# Fitting a helical minibinder to holo-ACP synthase

How does a small helical protein grip a surface that is part grease and part charge? On our target, a holo-ACP synthase from Sphaerotilaceae, the site mixes methionines and phenylalanines with charged side chains and exposed backbone. Covering the oily groups is favorable, but any polar group buried along the way needs a new partner.

The structures and binding effects here are model predictions, and experiments might show something different.

Our target: MRSPPSPLFLVVVHGIDIVDVPEYARMLNATMKAHLKTIFTPQELEECGDNERTAQRLAGRFATKEAVLKALGLPFGDGVAFLDVETVTADTGAPAVVTHRKVSERASQLGVQNWLVSTSHTSMSAVASVIGVRAAVAV

Our starting binder, 88 residues long: MEELKRRLREAVKNGKDNQYMLIKFLQDLYYYVFNEADVGDVEELKEVARELIEELKDDESEEGKTIRELLEELEEFLEKKEKELESQ

This is the structural model for those sequences.
């Protein structure tokens, strides 16, 4: 018996980024609310908690933002902000990426309809890989 | 040091149109201060931050207010770091 068919996706773009967790943690401890608010949405800050694992989690979200911006060719884009890439937690607990404003516009221009995201970390590194996809056209 | 100060001024000047690059530069600057800066470097950077804050004091745009807040946060960090280095 065959498994149900998986959704068909076409890969449009790919991005990857890695963050040094100890260095990121030092930067987070040195910077206060203004810096964090320009990078992370209130929901992202709330979901990453306020505990010893917060730096790893925020580093992962930062890596995700960078990976999306790289995938879209936006490291020097006008009007781009880190807040325009948001990681949300689905009801299943899995991470998902939502884009806003200029980042969403660029993604649409390239044909990206959705993002696949995977993150991983050790005490030393957080890595994010993102794939911008679109659904295969149904006949 | 003169190059770093020039880059700070440039990042802030362009920061209303490119918040991404401003944040990236500020992170590099924080890493430099953590790892390499001496007390003289910190004093010079603090002076530039204060100058830029003054230049933005009447900017009522949301972008200008955000940049000013980021610079005030940087200045506060540099002040703490200066005192830390002077006590060593």
């Amino acid at each position: 018996m065959r498994s149900p068919p998986s959704p068909l996706f076409l890969v449009v773009v790919h991005g990857i980024d890695i963050v040094d967790v100890p260095e990121y943690a030092r930067m987070l401890n040195a910077t206060m609310k203004a810096h964090l608010k320009t990078i992370f949405t209130p929901q992202e800050l709330e979901e990453c908690g306020d505990n010893e694992r917060t730096a790893q989690r925020l580093a992962g979200r930062f890596a995700t933002k960078e990976a999306v911006l790289k995938a879209l060719g936006l490291p020097f884009g006008d009007g781009v902000a880190f807040l325009d890439v948001e990681t949300v937690t689905a009801d299943t607990g899995a991470p998902a990426v939502v884009t806003h404003r200029k980042v969403s516009e660029r993604a649409s221009q390239l044909g990206v309809q959705n993002w696949l995201v995977s993150t991983s970390h050790t005490s030393m590194s957080a890595v994010a890989s993102v794939i911008g996809v679109r659904a295969a056209v149904a006949v | 040091m003169e190059e770093l100060k020039r880059r700070l001024r440039e990042a802030v000047k362009n920061g209303k149109d490119n918040q991404y690059m401003l944040i990236k530069f500020l992170q590099d600057l924080y890493y430099y201060v953590f790892n390499e800066a001496d007390v003289g470097d910190v004093e010079e950077l603090k002076e530039v931050a204060r100058e830029l804050i003054e230049e933005l004091k009447d900017d009522e745009s949301e972008e200008g207010k955000t940049i000013r807040e980021l610079l005030e946060e940087l200045e506060e960090f540099l002040e703490k770091k200066e005192k830390e280095l002077e006590s060593q």

The binder faces the site mainly with helices 2 and 4. A script chooses mutations in the binder, and we compare each variant with the best design so far, the template. Residues are the binder's unless I assign them to the target.

## 1. p.Tyr20Gln

We begin on helix 2. Tyr20 hydrogen-bonds to target Glu66, rests against target Leu69, Pro75, Val80 and Phe82, and makes a backbone hydrogen bond with that valine.

Glutamine brings a large predicted loss, and the model cannot place the binder with confidence. An amide can still donate hydrogen bonds, so the ring's reach and nonpolar surface are probably what is missed.

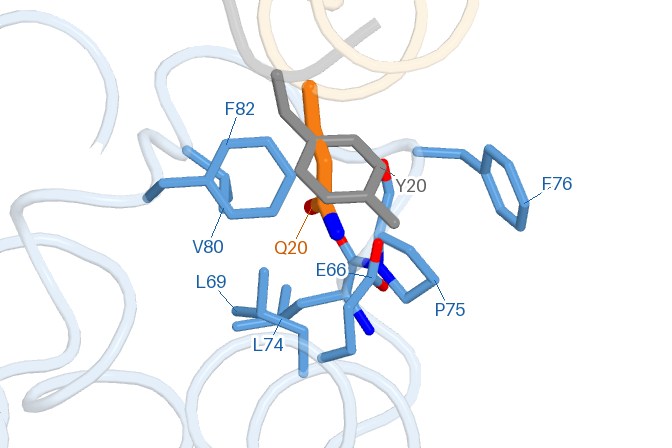
Position 20 in p.Tyr20Gln near target Glu66, Leu69 and Phe82, with the old side chain gray, the new one orange and the target blue. Throughout, dashed lines are the polar contacts of just the one model drawn; the text counts only contacts that most of the models share.

## 2. p.Phe34Leu

Farther along helix 2, Phe34 lies against target Arg26, Met27 and Ala30.

Leucine comes out ahead in the prediction and enters the template. It keeps only target Arg26, adding a hydrogen bond through the backbone. Tyr30 now reaches target Met27 and Asn35 bonds to target Glu23, although Ile23 loses target His35. The smaller side chain may let its neighbors settle closer.

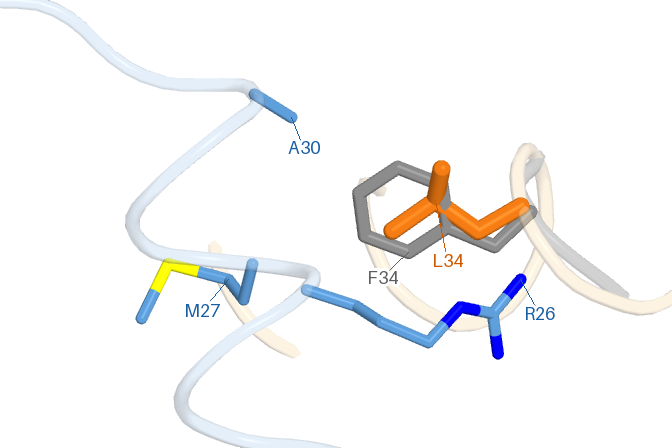
The p.Phe34Leu mutation beside target Arg26, Met27 and Ala30.

## 3. p.Tyr30Leu, p.Glu73Asp and p.Glu76Asp

Tyr30 covers target Met27, Ala30 and Thr31. On helix 4, Glu73 hydrogen-bonds to the target backbone from Met32 through His35, while Glu76 grazes target Met32.

The predicted effect is negative. Leu30 retains only target Met27, Asp73 bonds only to target Lys33 and Ala34, and the hydrogen bonds gained with Leu34 disappear. Shorter side chains seem to fall short, though we cannot divide the blame.

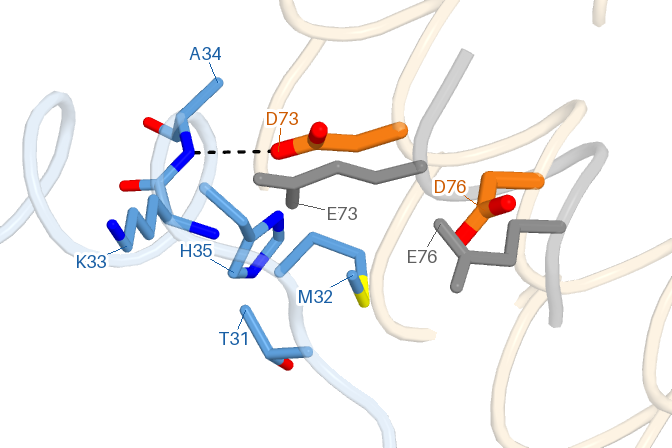
Mutations p.Glu73Asp and p.Glu76Asp, with target Thr31 through His35.

## 4. p.Glu43Arg

Here we reverse a charge on helix 3, where Glu43 has no lasting contact with the target.

The swap is predicted to be harmless, with no advantage either, so the template stays. Arginine also finds no partner, presumably being too distant for its charge to matter.

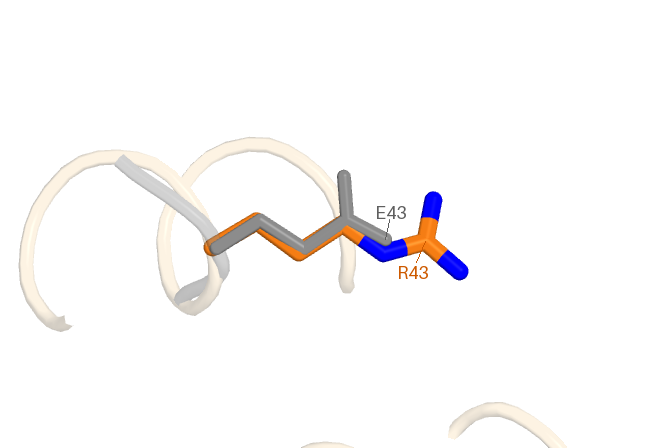
The p.Glu43Arg mutation, with no target residue near enough to draw.

## 5. p.Asp17Arg, p.Leu26Ser and p.Phe77Glu

Asp17, on helix 1, shares a backbone hydrogen bond with target Gly79. Leu26, on helix 2, has no stable target contact, and Phe77, on helix 4, leans on target Ala30.

This variant underperforms in silico. Arg17 loses the backbone bond and Glu77 only brushes the alanine. Ser26 bonds to target His35 while Gln27 stops doing so, and Tyr30 shifts from target Ala30 and Thr31 to Met32. Lost nonpolar cover may outweigh the new contacts.

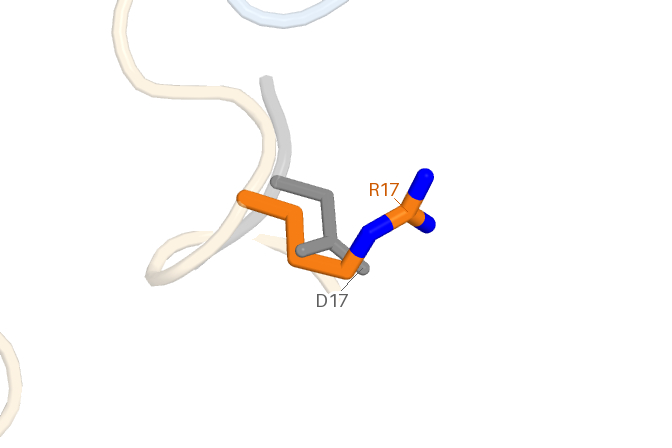
Position 17 in p.Asp17Arg, with no target residue in drawing range.

## 6. p.Gln19Asn, p.Ile23Gln and p.Glu69Asp

Ile23, on helix 2, nestles against target Thr38, Ile39 and Phe82. Gln19 skims target Thr38, Val80 and Ala81, and Glu69, on helix 4, skims target Ala34 and Lys37.

Together the mutations are predicted to be very harmful. Gln23 loses target Ile39, Lys24 no longer packs against target Glu66, and Gln27 loses its bond to target His35. A polar amide in an oily patch is the likeliest cause.

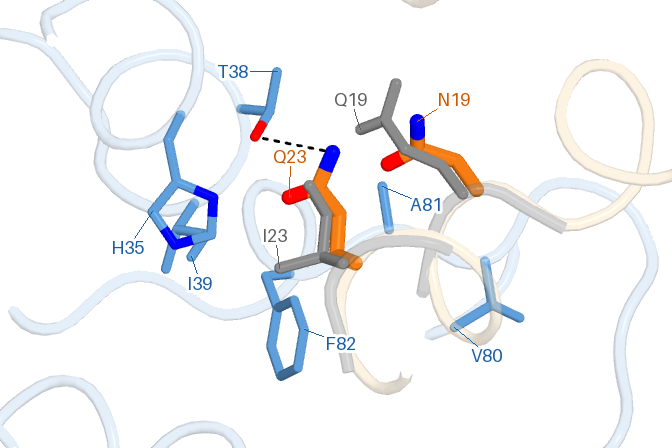
Mutations p.Ile23Gln and p.Gln19Asn among target Thr38, Ile39, Val80 and Phe82.

## 7. p.Tyr31Pro

Tyr31 extends from helix 2 to lie on target Glu23 and Met27.

Proline comes out far behind in the prediction. It makes no lasting contact, and Leu34 and Asn35 lose their hydrogen bonds to the target. Lacking a backbone NH, proline probably distorts the helix as well as removing the aromatic surface.

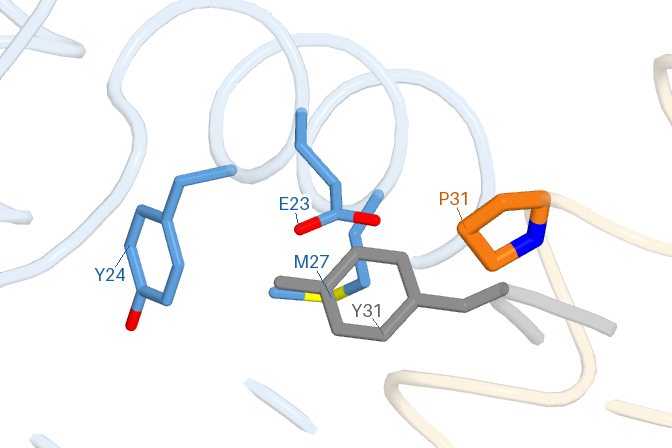
The p.Tyr31Pro mutation facing target Glu23, Tyr24 and Met27.

## 8. p.Asn18Arg, p.Ile23Met and p.Leu26Tyr

Asn18, in the loop before helix 2, lightly touches target Gly77, Asp78 and Val80. Ile23 occupies its patch by target Ile39 and Phe82, and Leu26 has no regular partner on the target.

We see a large predicted loss, with no trustworthy docking arrangement. Methionine is nonpolar but lacks isoleucine's compact, branched shape. That may matter, as may crowding from the other two mutations.

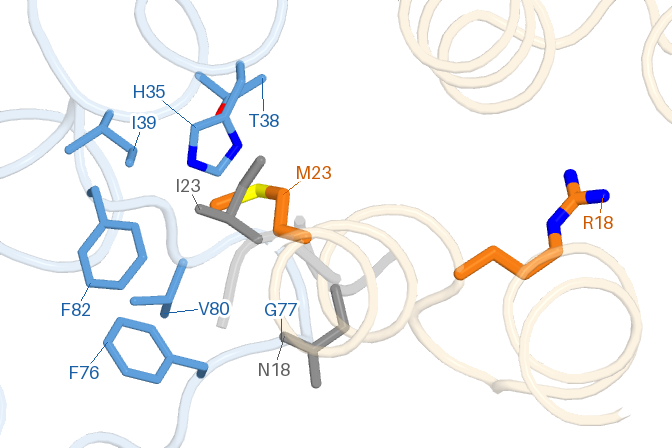
Mutations p.Ile23Met and p.Asn18Arg near target Ile39, Gly77, Val80 and Phe82.

## 9. p.Asp17Glu, p.Glu47Asp and p.Glu76Thr

Asp17 holds target Gly79 backbone to backbone, Glu47 sits away from the interface on helix 3, and Glu76 just reaches target Met32.

The combination is predicted to be helpful, and we carry all three forward. Their contacts stay the same, while Asn35 loses its bond to target Glu23. Nothing in those contacts explains the gain.

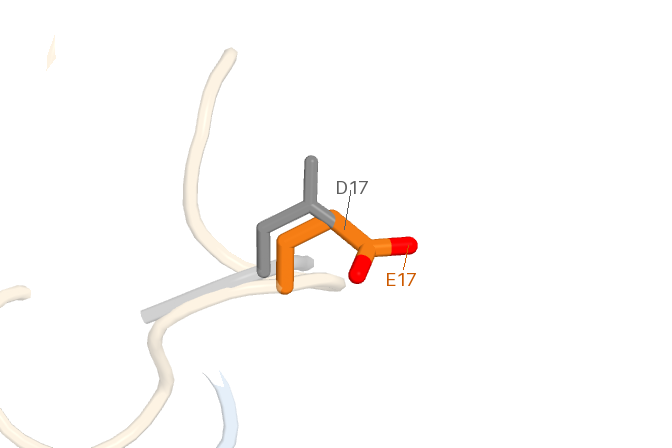
The p.Asp17Glu mutation, without any target residue close enough to show.

## 10. p.Asp28Gly, p.Gly40Asp and p.Gly64Ala

These positions lie on helices 2, 3 and 4 respectively, and none consistently touches the target.

The prediction is essentially unchanged, and we keep the template. The new residues make no steady contacts either. Glycine usually weakens a helix, so adding one and removing two could have offsetting effects.

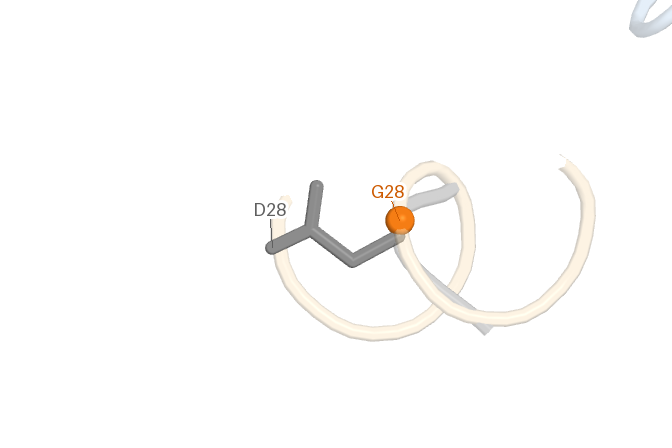
Position 28 in p.Asp28Gly, with no target residue nearby to draw.

## 11. p.Glu69Asp

Now one mutation from variant 6 appears alone. Glu69 has only a glancing contact with target Ala34.

The variant draws level in silico and is not adopted. Aspartate grazes the same alanine, and Leu34 picks up target Ala30. This suggests that variant 6 suffered from its other mutations.

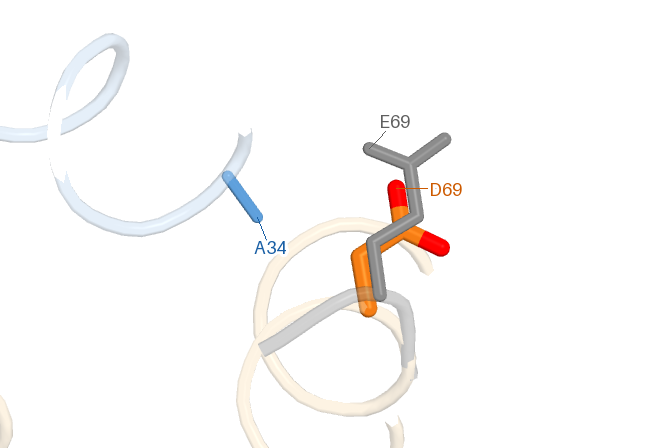
The p.Glu69Asp mutation next to target Ala34.

## 12. p.Glu69Leu, p.Leu70Tyr and p.Glu73Gln

All three sit on helix 4. Glu69 skims target Ala34, Leu70 fits against target Ala34, His35 and Thr38, and Glu73 bonds to the target backbone from Met32 through His35.

The predicted effect is strongly negative, and the binder's placement becomes uncertain. A carboxylate suits the exposed NH groups where a helix begins, so neutralizing it could be costly. Tyrosine may also overfill the leucine's space.

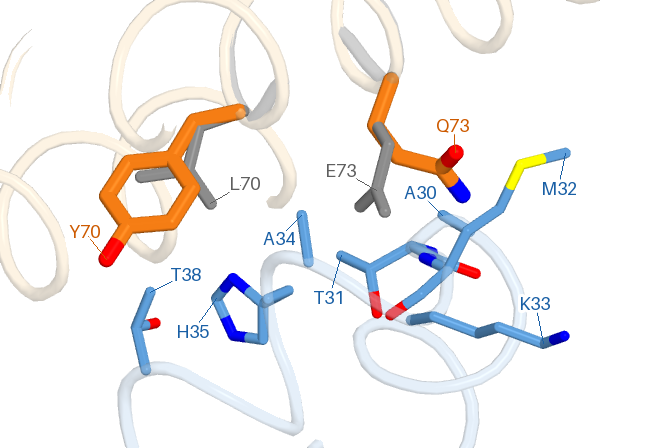
Mutations p.Glu73Gln and p.Leu70Tyr laid onto the template's pose, beside target Met32 through His35 and Thr38.

## 13. p.Tyr20Asp, p.Leu34Lys and p.Glu73Met

Tyr20 spans target Glu66 and its nonpolar neighbors, Leu34 rests on target Arg26, and Glu73 engages the backbone around target Lys33.

This variant falls far behind in the prediction, with no reliable binding geometry. Each mutation is a plausible cause: aspartate could repel target Glu66, lysine could repel target Arg26, and methionine cannot replace the carboxylate's hydrogen bonds.

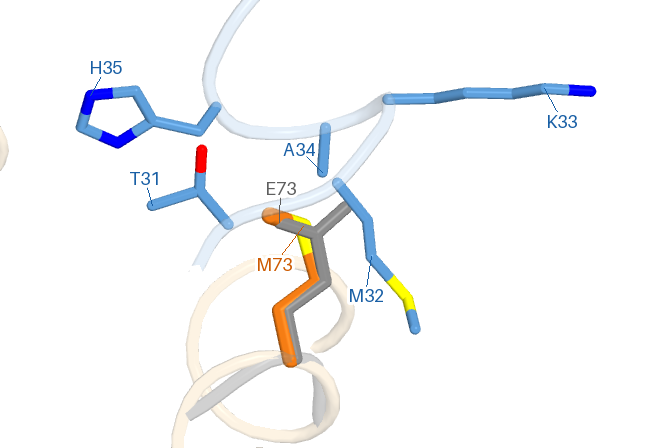
The p.Glu73Met mutation overlaid on the template's pose, with target Thr31 through His35.

## 14. p.Asn18Asp, p.Asp58Asn and p.Glu72Tyr

Asn18 brushes target Gly77 and Val80. Neither Asp58, in a loop, nor Glu72, on helix 4, stays in touch with the target.

The result is a predicted gain, and this becomes our template. Yet Asp18 brushes only the glycine, Asn58 and Tyr72 find no partners, Glu17 loses its bond to target Gly79, and Tyr20 stops packing on target Val80. The contacts leave this improvement unexplained.

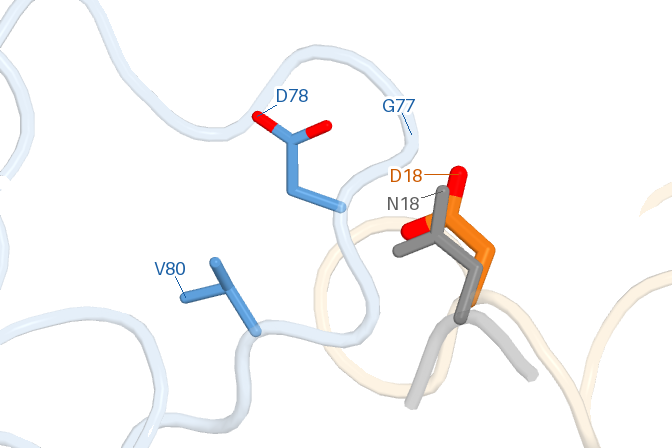
The p.Asn18Asp mutation by target Gly77, Asp78 and Val80.

## 15. p.Val39Ala

Back on helix 3, Val39 has no persistent target contact.

Trimming it is predicted to make little difference, so valine stays. Alanine is equally uninvolved, and the interface apparently does not need the extra bulk.

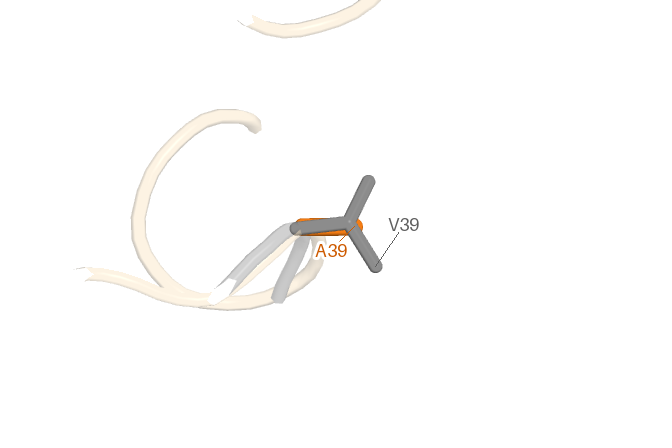
The p.Val39Ala mutation, too far from the target for any of its residues to appear.

## 16. p.Ile23Trp

Ile23 sits against target Thr38, Ile39 and Phe82, and this time it changes alone.

Tryptophan underperforms badly in silico, leaving the model unsure where the binder belongs. The indole is probably too large. Considered alongside the glutamine and methionine variants, this suggests that the patch selects for shape as well as greasiness.

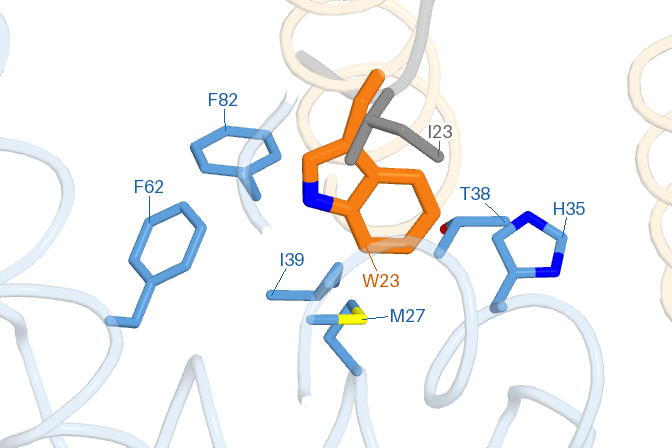
The p.Ile23Trp mutation amid target His35, Thr38, Ile39, Phe62 and Phe82.

## 17. p.Gln19Met, p.Glu69Asp and p.Glu82Gln

Gln19, on helix 2, lightly meets target Thr38, Val80 and Ala81. On helix 4, Glu69 grazes target Ala34 and Glu82 lies clear of the interface.

The set is predicted to be harmful. Met19 loses those light contacts, and Tyr20 no longer packs against target Glu66. Since p.Glu69Asp was neutral on an earlier template, suspicion falls on the others, perhaps on Met19 disturbing its neighbor.

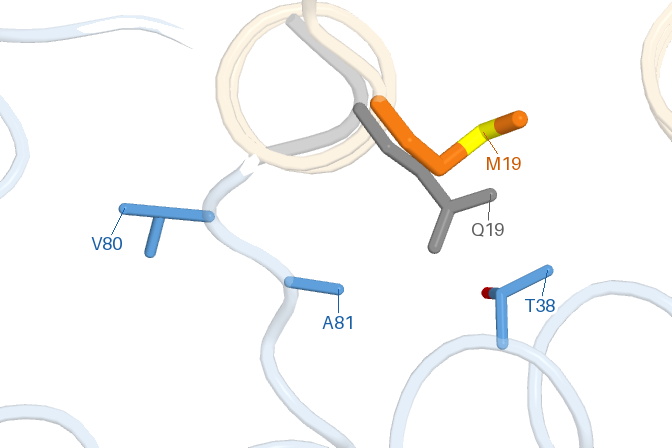
The p.Gln19Met mutation near target Thr38, Val80 and Ala81.

## 18. p.Tyr20Met, p.Gln27Leu and p.Tyr31Asn

These run along one face of helix 2. Tyr20 bonds to target Glu66 and Val80. Gln27 bonds to target His35 and contacts target Met27 and Phe62, while Tyr31 covers target Glu23 and Met27.

The predicted loss is large. Met20 finds nonpolar partners, including target Leu69 and Phe82, but loses both hydrogen bonds. Leu27 keeps only target Met27, Asn31 scarcely reaches target Glu23, and Tyr30 and Asn35 lose contacts too. Asp18 gains a hold on target Phe76 and Gly77, but that apparently cannot compensate.

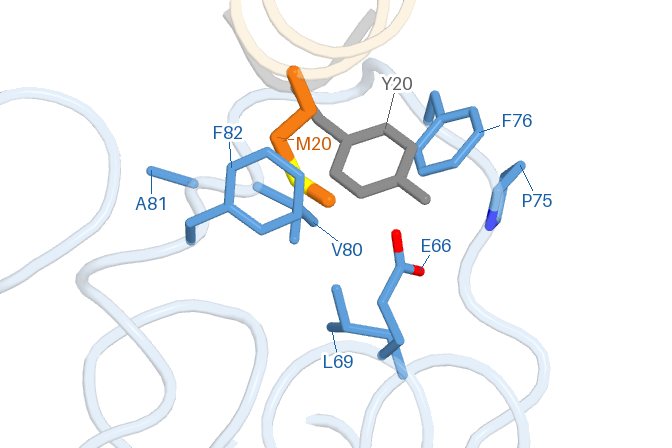
The p.Tyr20Met mutation among target Glu66, Leu69, Pro75, Val80 and Phe82.

## 19. p.Gln27Asn, p.Asn35Val and p.Leu70His

Gln27 hydrogen-bonds to target His35, Asn35 does the same with target Arg26, and Leu70 packs against target Ala34, His35 and Thr38.

The variant is predicted to be severely harmful, and no convincing complex emerges. Asparagine may be too short, valine's side chain cannot hydrogen-bond, and histidine brings polarity to a packing position. Any of these could contribute.

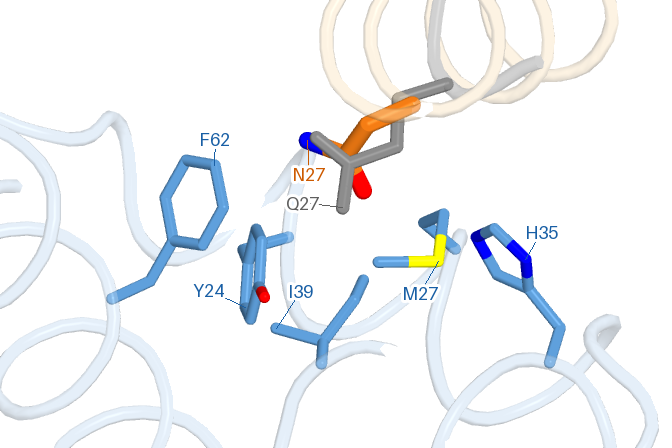
The p.Gln27Asn mutation with target Met27, His35, Ile39 and Phe62.

## What this target asks of a binder

The best design is variant 14, which comes out far ahead of the start in the prediction and has a confidently modelled interface. It carries p.Asp17Glu, p.Asn18Asp, p.Phe34Leu, p.Glu47Asp, p.Asp58Asn, p.Glu72Tyr and p.Glu76Thr.

Its sequence: MEELKRRLREAVKNGKEDQYMLIKFLQDLYYYVLNEADVGDVEELKDVARELIEELKNDESEEGKTIRELLYELETFLEKKEKELESQ

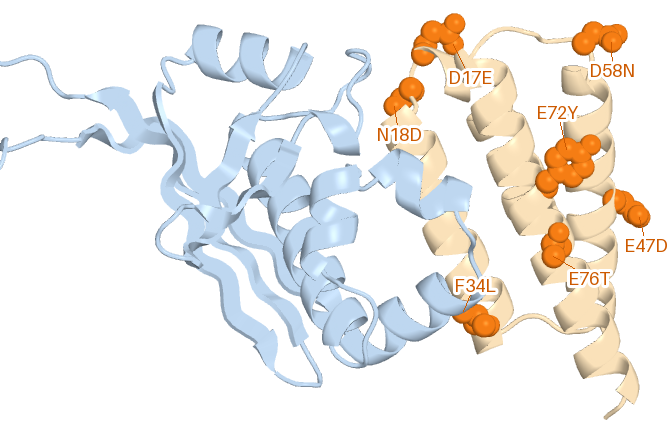
The final complex, with the target pale blue, the binder pale orange and side chains that differ from the start as orange spheres.

On helix 2, the predictions favor Tyr20, whose ring and hydroxyl suit the mixed surface at target Glu66, and compact, nonpolar Ile23 against target Ile39 and Phe82. Tyr30 and Tyr31 provide broad cover around target Met27. Leucine is preferred to phenylalanine at 34, the only gain traced to a single mutation. Polar partners complete this face: Gln27 for target His35, Asn35 for target Arg26, and Lys24, never varied, for a salt bridge with target Glu66.

On helix 4, they favor glutamate at 73 to reach the target backbone, with nonpolar Leu70 and Phe77 on either side. The evidence for these, as for positions 27, 30 and 35, comes from combined mutations and is less certain.

The predictions tolerate the changes tried on helix 3. They argue against giving up the ring at 20, putting a bulky or polar residue at 23, placing proline within the binding helix, and shortening or neutralizing the carboxylate at 73.